The binder covers a patch of a B3 domain-containing protein from ginger, Zingiber officinale, where a strand and its adjoining loop lie alongside helices. The patch mixes aromatic and aliphatic side chains with charged ones.

The target sequence, which may be one domain of the protein, is: MPANDGEATPTVPEWVATLARPQLTGNDDEAIGVRFIASKRVENSDLVSQQNRLYLPTDFVAANLVCLLSMEERAMASLVGDICHPRKRSRTEAEEEKRRKRPKAAGREHGGLRVRVYARCGFVSYLWLTRWDGSGGTVIKGDELKLFRSWSDLKKGDKIDFWAFRSGGQLCFAIGRP

The starting design, a minibinder of 73 residues, is: GNKRFYKRLKKFLLNDEHLDLLENDDPDEEEKEYLHREFKKLFKENGFFFYDFDDMDEFIRIMRRILRYFRNR

All the structures and effects on binding described here are computed, not measured.

On the target, the strand contributes Gly122, Phe123, Val124 and Tyr126, preceded by Arg120 and Cys121 in the loop. One helical stretch supplies Glu144, Leu147, Ser150 and Trp151, with Asp153 just beyond it, and another runs from Glu14 to Pro22. Each design below applies one or more replacements to the template, meaning the best binder so far, and is compared with it.

## Design 1: Ile66→Val

In simulations of the complex, the Ile66→Val variant is predicted to bind less favorably than the template. Ile66, in the binder's fourth helix, rests against target Ser150 and Trp151. Valine is one carbon smaller, which may loosen the fit among these particular neighbors, but the variant cannot be placed reliably on the target, so its contacts are unknown. The starting design remains the template.

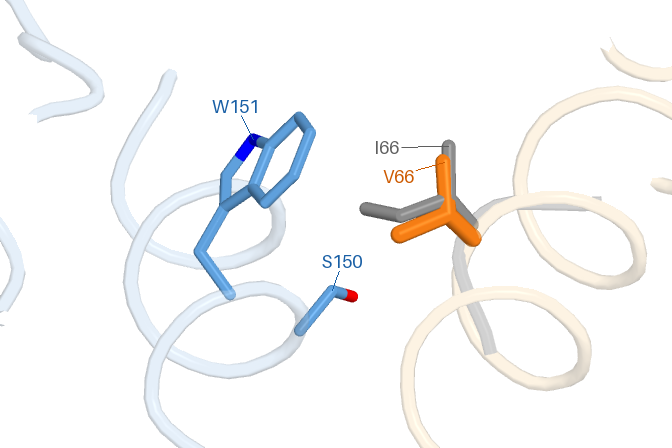
Ile66→Val near target Ser150 and Trp151, with the variant laid onto the earlier design's pose, the old side chain in gray, the new one in orange and target residues in blue. Here and below, any dashes link polar atoms that lie close in one sampled model; a bond that most other predictions lack is treated as absent in the text.

## Design 2: Lys44→Leu

The Lys44→Leu mutant looks like a step backward in the predictions. Lys44, in the binder's third helix, has no lasting contact with the target, and the leucine variant yields no trustworthy arrangement of the complex. Trading a charge for a greasy side chain might affect the binder itself, but the contacts offer no explanation. Lysine stays.

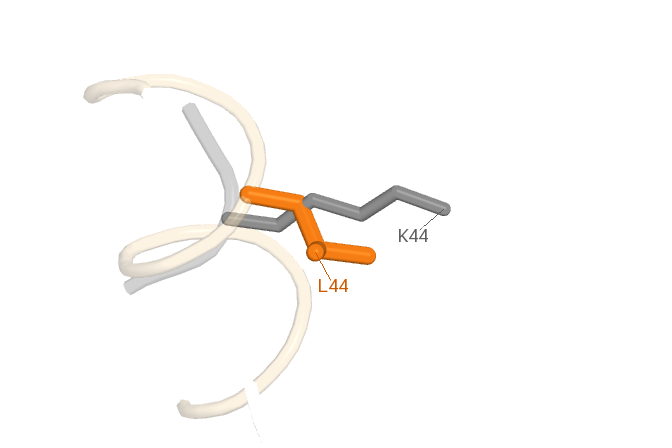
Lys44→Leu, with no target residue close enough to be drawn.

## Design 3: Phe49→Val

Scoring Phe49→Val suggests better predicted binding to the target. In this binder loop, phenylalanine lies against target Pro22, whereas valine meets target Leu19. Nearby, binder Tyr51 gains packing against target Thr18 and Cys121. A compact hydrophobic side chain may let the whole loop settle closer, a reminder to inspect the neighbors of any replacement. Val49 joins the template.

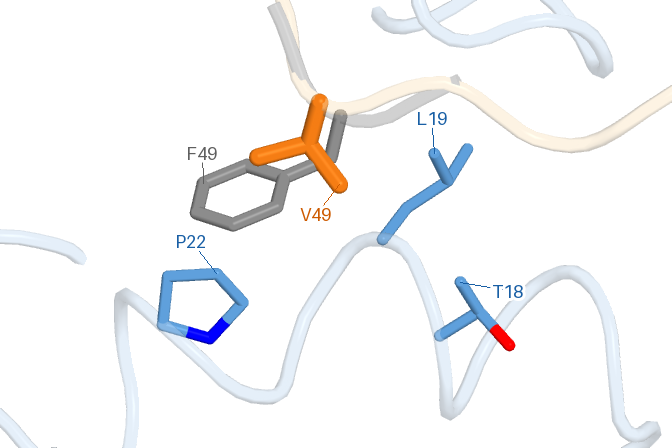
Phe49→Val beside target Thr18, Leu19 and Pro22.

## Design 4: Asp20→Ser

In the modelled complex, the Asp20→Ser variant binds far more favorably than the template. Position 20 lies in the binder's second helix, and neither residue touches the target consistently. Removing a negative charge could alter the binder's conformation or overall electrostatics, but the contacts do not account for this large gain. Ser20 is carried forward.

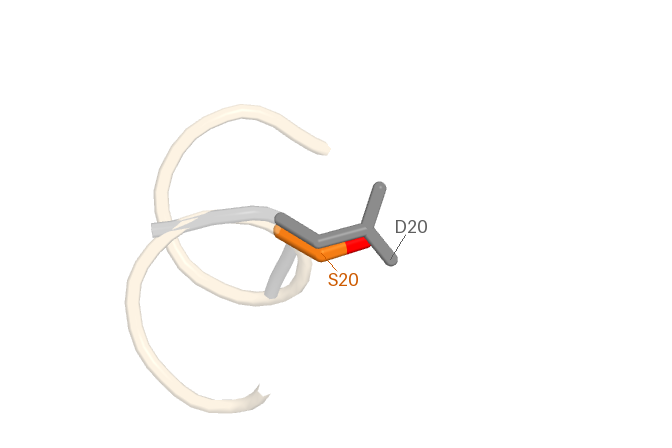
Asp20→Ser, with no target residue near enough to appear.

## Design 5: Arg61→His

Honestly, the Arg61→His prediction looks like a large step backward. Arg61, in the binder's fourth helix, forms a salt bridge with target Asp153, although it also sits near the positive target Lys155. Histidine still touches Asp153 and hydrogen-bonds to it, but is shorter and usually neutral.

Elsewhere, binder Phe5 loses contact with target Trp151, and binder Glu58 loses both its salt bridge to target Arg177 and its unfavorable proximity to Asp153. Binder Arg65 gains a hydrogen bond to the backbone of target Arg149. The lost charge pairs and packing probably outweigh these compensations, and the template keeps Arg61.

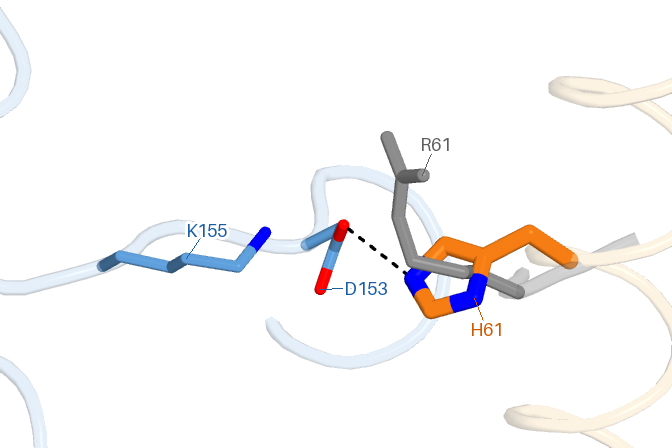
Arg61→His with target Asp153 and Lys155.

## Design 6: Ile62→Gly

Scoring Ile62→Gly predicts much poorer binding. From the binder's fourth helix, Ile62 presses against target Trp151 and Asp153, while the glycine variant has no dependable placement. Glycine removes the side chain and tends to destabilize helices, and either effect could contribute. The replacement is dropped.

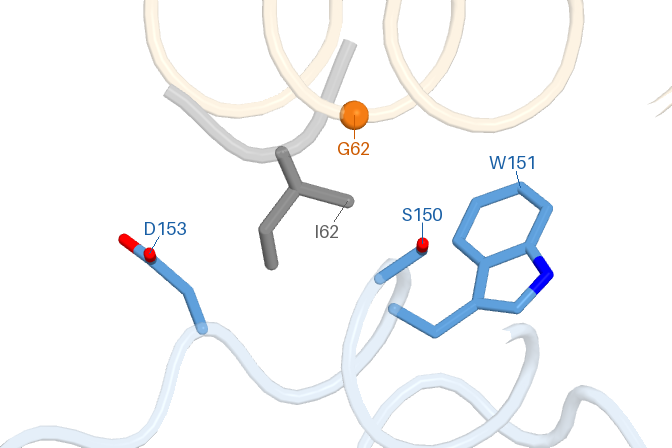
Ile62→Gly with target Ser150, Trp151 and Asp153.

## Design 7: Val49→Glu

In simulations, the Val49→Glu variant is predicted to bind far less favorably than the template. In the current template, the binder's Val49 nestles among target Thr18, Leu19 and Pro22. Glutamate keeps only the Pro22 contact, and its charge is probably ill suited to this largely nonpolar spot. New contact between binder Tyr69 and target Lys146 does not make up the difference, so valine stays.

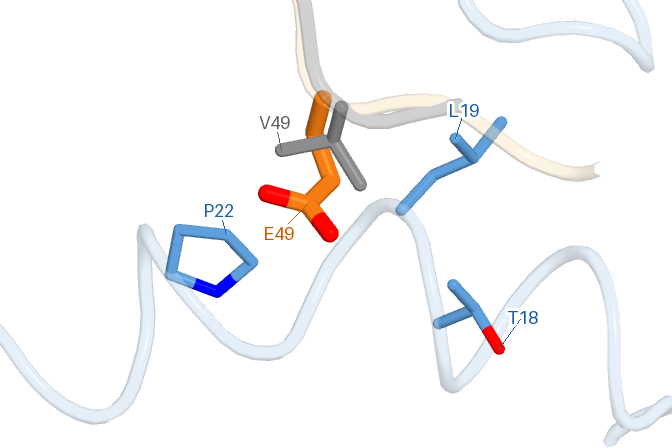
Val49→Glu beside target Thr18, Leu19 and Pro22.

## Design 8: Arg65→Lys

The Arg65→Lys mutant looks like an improvement in the calculations. At this position in the binder's fourth helix, both residues touch target Ser150 and form a salt bridge with target Asp153. Lysine's smaller charged group may fit more easily, though the unchanged contacts leave the reason open. Lys65 enters the template.

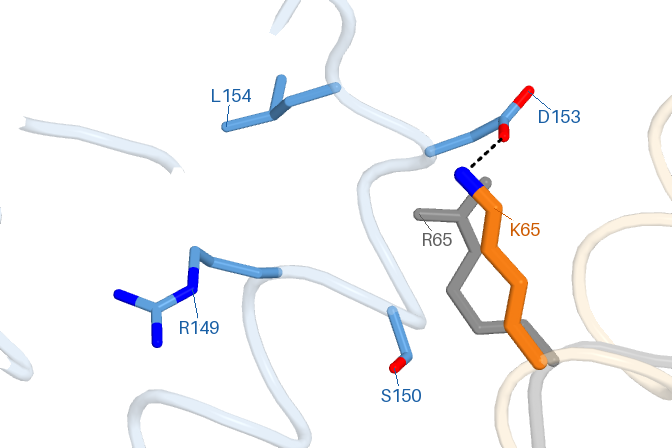
Arg65→Lys with target Arg149, Ser150, Asp153 and Leu154.

## Design 9: Asn2→Met

Scoring Asn2→Met suggests a large drop in predicted binding. Asn2, in the binder's opening loop, lies against target Phe123 and Tyr126 and hydrogen-bonds to target Glu144 and the backbone of target Val124. Methionine retains only the Phe123 contact. Asparagine's amide can both donate and accept hydrogen bonds, a role that hydrophobic bulk apparently cannot fill. Asn2 is retained.

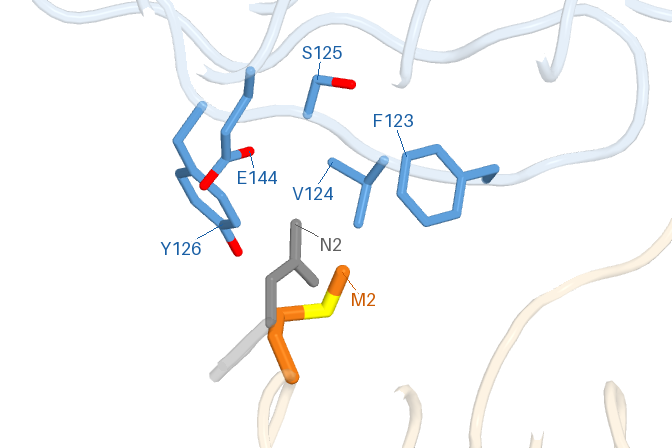
Asn2→Met with target Phe123, Val124, Ser125, Tyr126 and Glu144.

## Design 10: Phe43→Met + Ile62→Ala

In the simulated complex, the Phe43→Met + Ile62→Ala variant is predicted to bind much less favorably than the template. Phe43, in the binder's third helix, spans target Cys121, Gly122, Phe123 and Trp151, whereas methionine makes no persistent contact. At binder position 62, isoleucine's packing against target Trp151 and Asp153 gives way to an alanine that only grazes target Ser150 and Trp151.

The surrounding interface shifts too. Binder Asn2 and Phe48 lose contact with target Phe123, and binder Tyr51 loses its packing against target Cys121. Binder Phe50, Phe53 and Ile66 pick up target Cys121, Trp151 and Ser150, respectively. Lost hydrophobic packing is a plausible cause, but the blame cannot be divided between the replacements. Neither is kept.

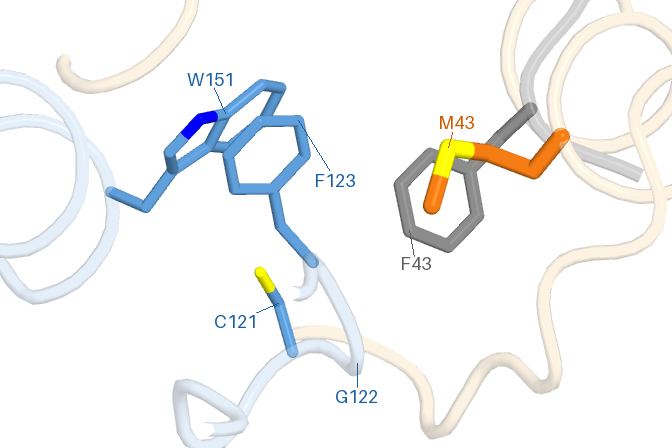
Phe43→Met with target Cys121, Gly122, Phe123 and Trp151.

## Design 11: Phe5→Leu

Frankly, the modelled Phe5→Leu mutant looks like a major setback. Phe5, in the binder's first helix, touches both Phe123 and Trp151 of the target, while leucine reaches only Phe123. Binder Phe43 also loses target Cys121 and Gly122, and binder Asn2 loses its hydrogen bond to target Glu144. Binder Phe50 and Ile66 gain contact with target Cys121 and Ser150, respectively. Leucine is hydrophobic too, so the ring's reach and flat shape seem to matter. Phe5 stays.

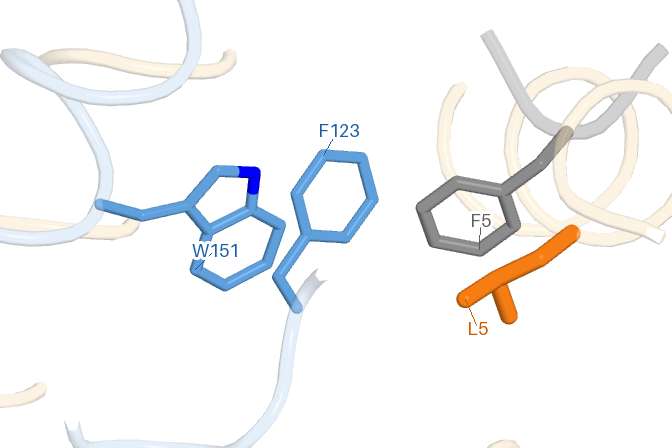
Phe5→Leu with target Phe123 and Trp151.

## Design 12: Ile62→Val + Ile66→Val

Scoring Ile62→Val + Ile66→Val predicts better binding to the target. In the binder's fourth helix, Val62 preserves the contacts with target Trp151 and Asp153, while Val66 keeps target Leu147 and Trp151 and adds Ser150. Binder Asn2 loses its hydrogen bond to target Glu144, so that bond appears dispensable.

Slightly smaller branched side chains may seat the helix more comfortably. Yet Ile66→Val alone fares worse in the starting design. The difference could come from Val62 or from the replacements adopted in between, so neither valine can be credited alone. Both pass into the template.

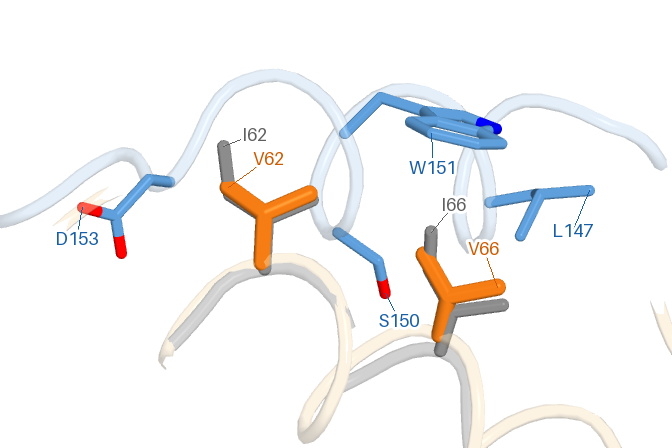
Ile62→Val + Ile66→Val with target Leu147, Ser150, Trp151 and Asp153.

## Design 13: Asn2→Glu

In simulations, the Asn2→Glu variant is predicted to bind less favorably than the template. Glutamate in the binder's opening loop still touches target Tyr126, but gives up asparagine's contact with target Phe123 and its hydrogen bond to the target Val124 backbone. It also brings a negative charge near target Glu144. Farther away, binder Phe43 loses target Trp151 and binder Val66 loses target Leu147. As with methionine, the missing backbone bond is a likely cost, here joined by repulsion. The template is unchanged.

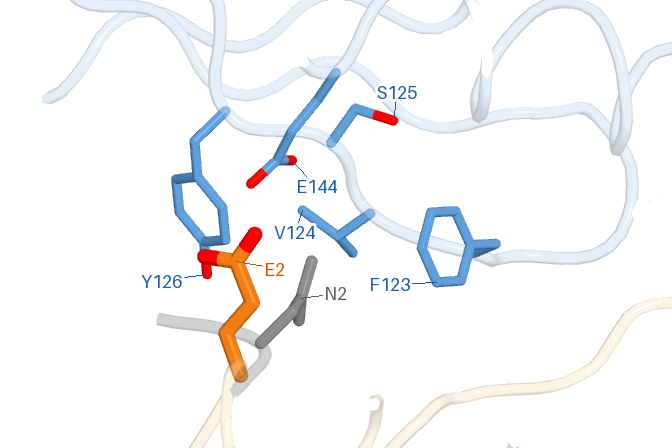
Asn2→Glu with target Phe123, Val124, Ser125, Tyr126 and Glu144.

## Design 14: Tyr6→Gln + Phe48→Gln

Honestly, the Tyr6→Gln + Phe48→Gln mutant looks like a wash in the predictions. In the binder's first helix, Gln6 reproduces tyrosine's contacts with target Phe123 and Leu147 and its hydrogen bond to target Glu144. In the binder loop, Gln48 loses phenylalanine's hold on target Phe123 and Val124. Binder Asn2 also parts from target Phe123, and binder Phe43 from target Cys121 and Gly122. The replaced rings may be dispensable, though opposing effects could be cancelling. Neither replacement is adopted.

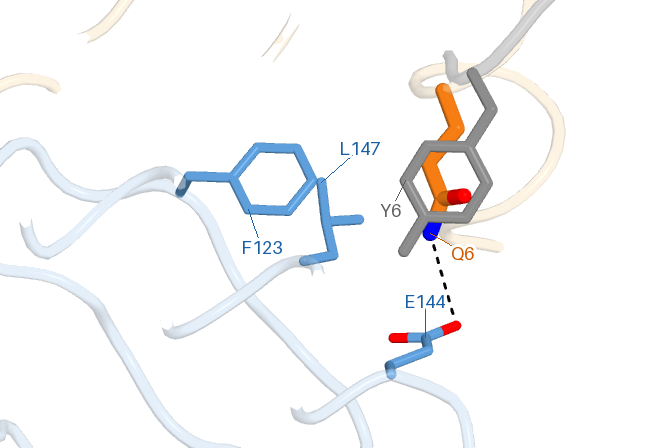
Tyr6→Gln with target Phe123, Glu144 and Leu147.

## Design 15: Met63→Ala

Scoring Met63→Ala points to far poorer predicted binding. Met63 reaches from the binder's fourth helix to target Trp151, while alanine has no regular contact with the target. Binder Asn2 and Val66 also lose target Phe123 and Leu147, respectively, and the salt bridge from binder Asp54 to target Arg177 disappears. Shortening the side chain probably leaves a gap beside the tryptophan that unsettles the wider interface. Met63 remains.

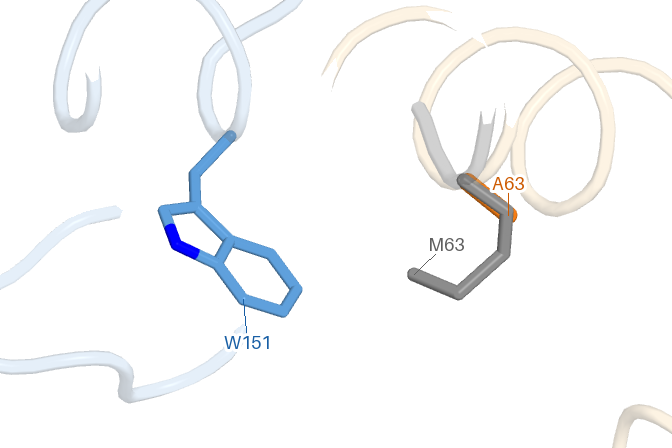
Met63→Ala beside target Trp151.

## Design 16: Arg8→Lys

In the modelled complex, the Arg8→Lys variant binds about as favorably as the template. Neither side chain at this position in the binder's first helix engages the target steadily, and the positive charge is preserved, which fits a neutral result. The template keeps Arg8.

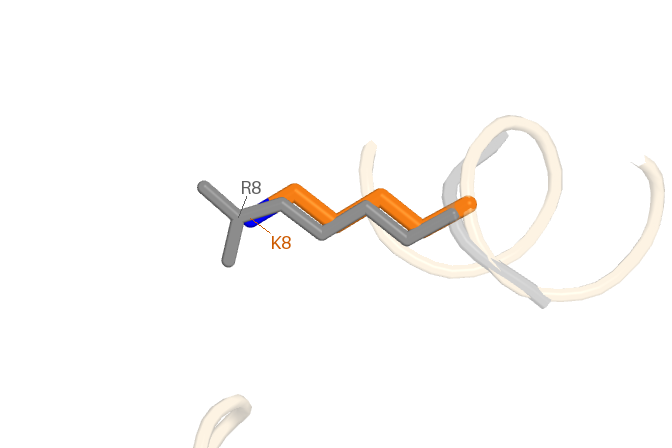
Arg8→Lys, with no target residue within drawing range.

## The final design

The best binder is design 12, which carries Asp20→Ser + Phe49→Val + Ile62→Val + Arg65→Lys + Ile66→Val. It is predicted to bind far better than the starting design, and its interface is modelled with confidence.

Its sequence is: GNKRFYKRLKKFLLNDEHLSLLENDDPDEEEKEYLHREFKKLFKENGFVFYDFDDMDEFIRVMRKVLRYFRNR

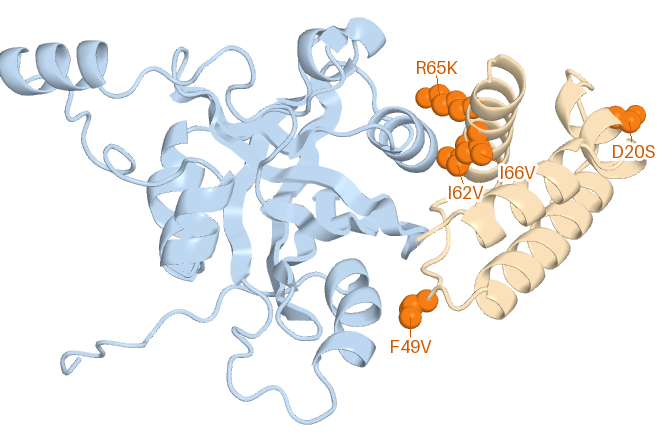
The whole final complex, with the target in pale blue, the binder in pale orange and the side chains that differ from the start as orange spheres.

## What this target wants

The predictions favor close hydrophobic cover over target Phe123 and Trp151. Binder Phe5 and Phe43 bridge these rings, while binder Leu9, Phe39, Val62, Met63 and Val66 gather around the tryptophan. Single replacements support an aromatic ring at binder position 5 and a long nonpolar side chain at 63; the case for Phe43 rests on its contacts and a paired change. Positions 62 and 66 suit branched aliphatic residues, with valines favored as a pair in the later template.

Around this core, the predictions favor asparagine at binder position 2, hydrogen-bonded to the target Val124 backbone, and positive charges facing target Asp153, with arginine at binder position 61 and lysine at 65. A compact hydrophobic residue at binder position 49 suits target Thr18, Leu19 and Pro22, while binder Tyr51, never itself replaced, pairs backbone to backbone with target Cys121. Serine is strongly favored over aspartate at binder position 20, for reasons the interface does not reveal.

On the binder, the predictions argue against glutamate at 2 or 49, methionine at 2, leucine at 5 or 44, histidine at 61, and cutting position 62 down to glycine or 63 to alanine beside the target's tryptophan.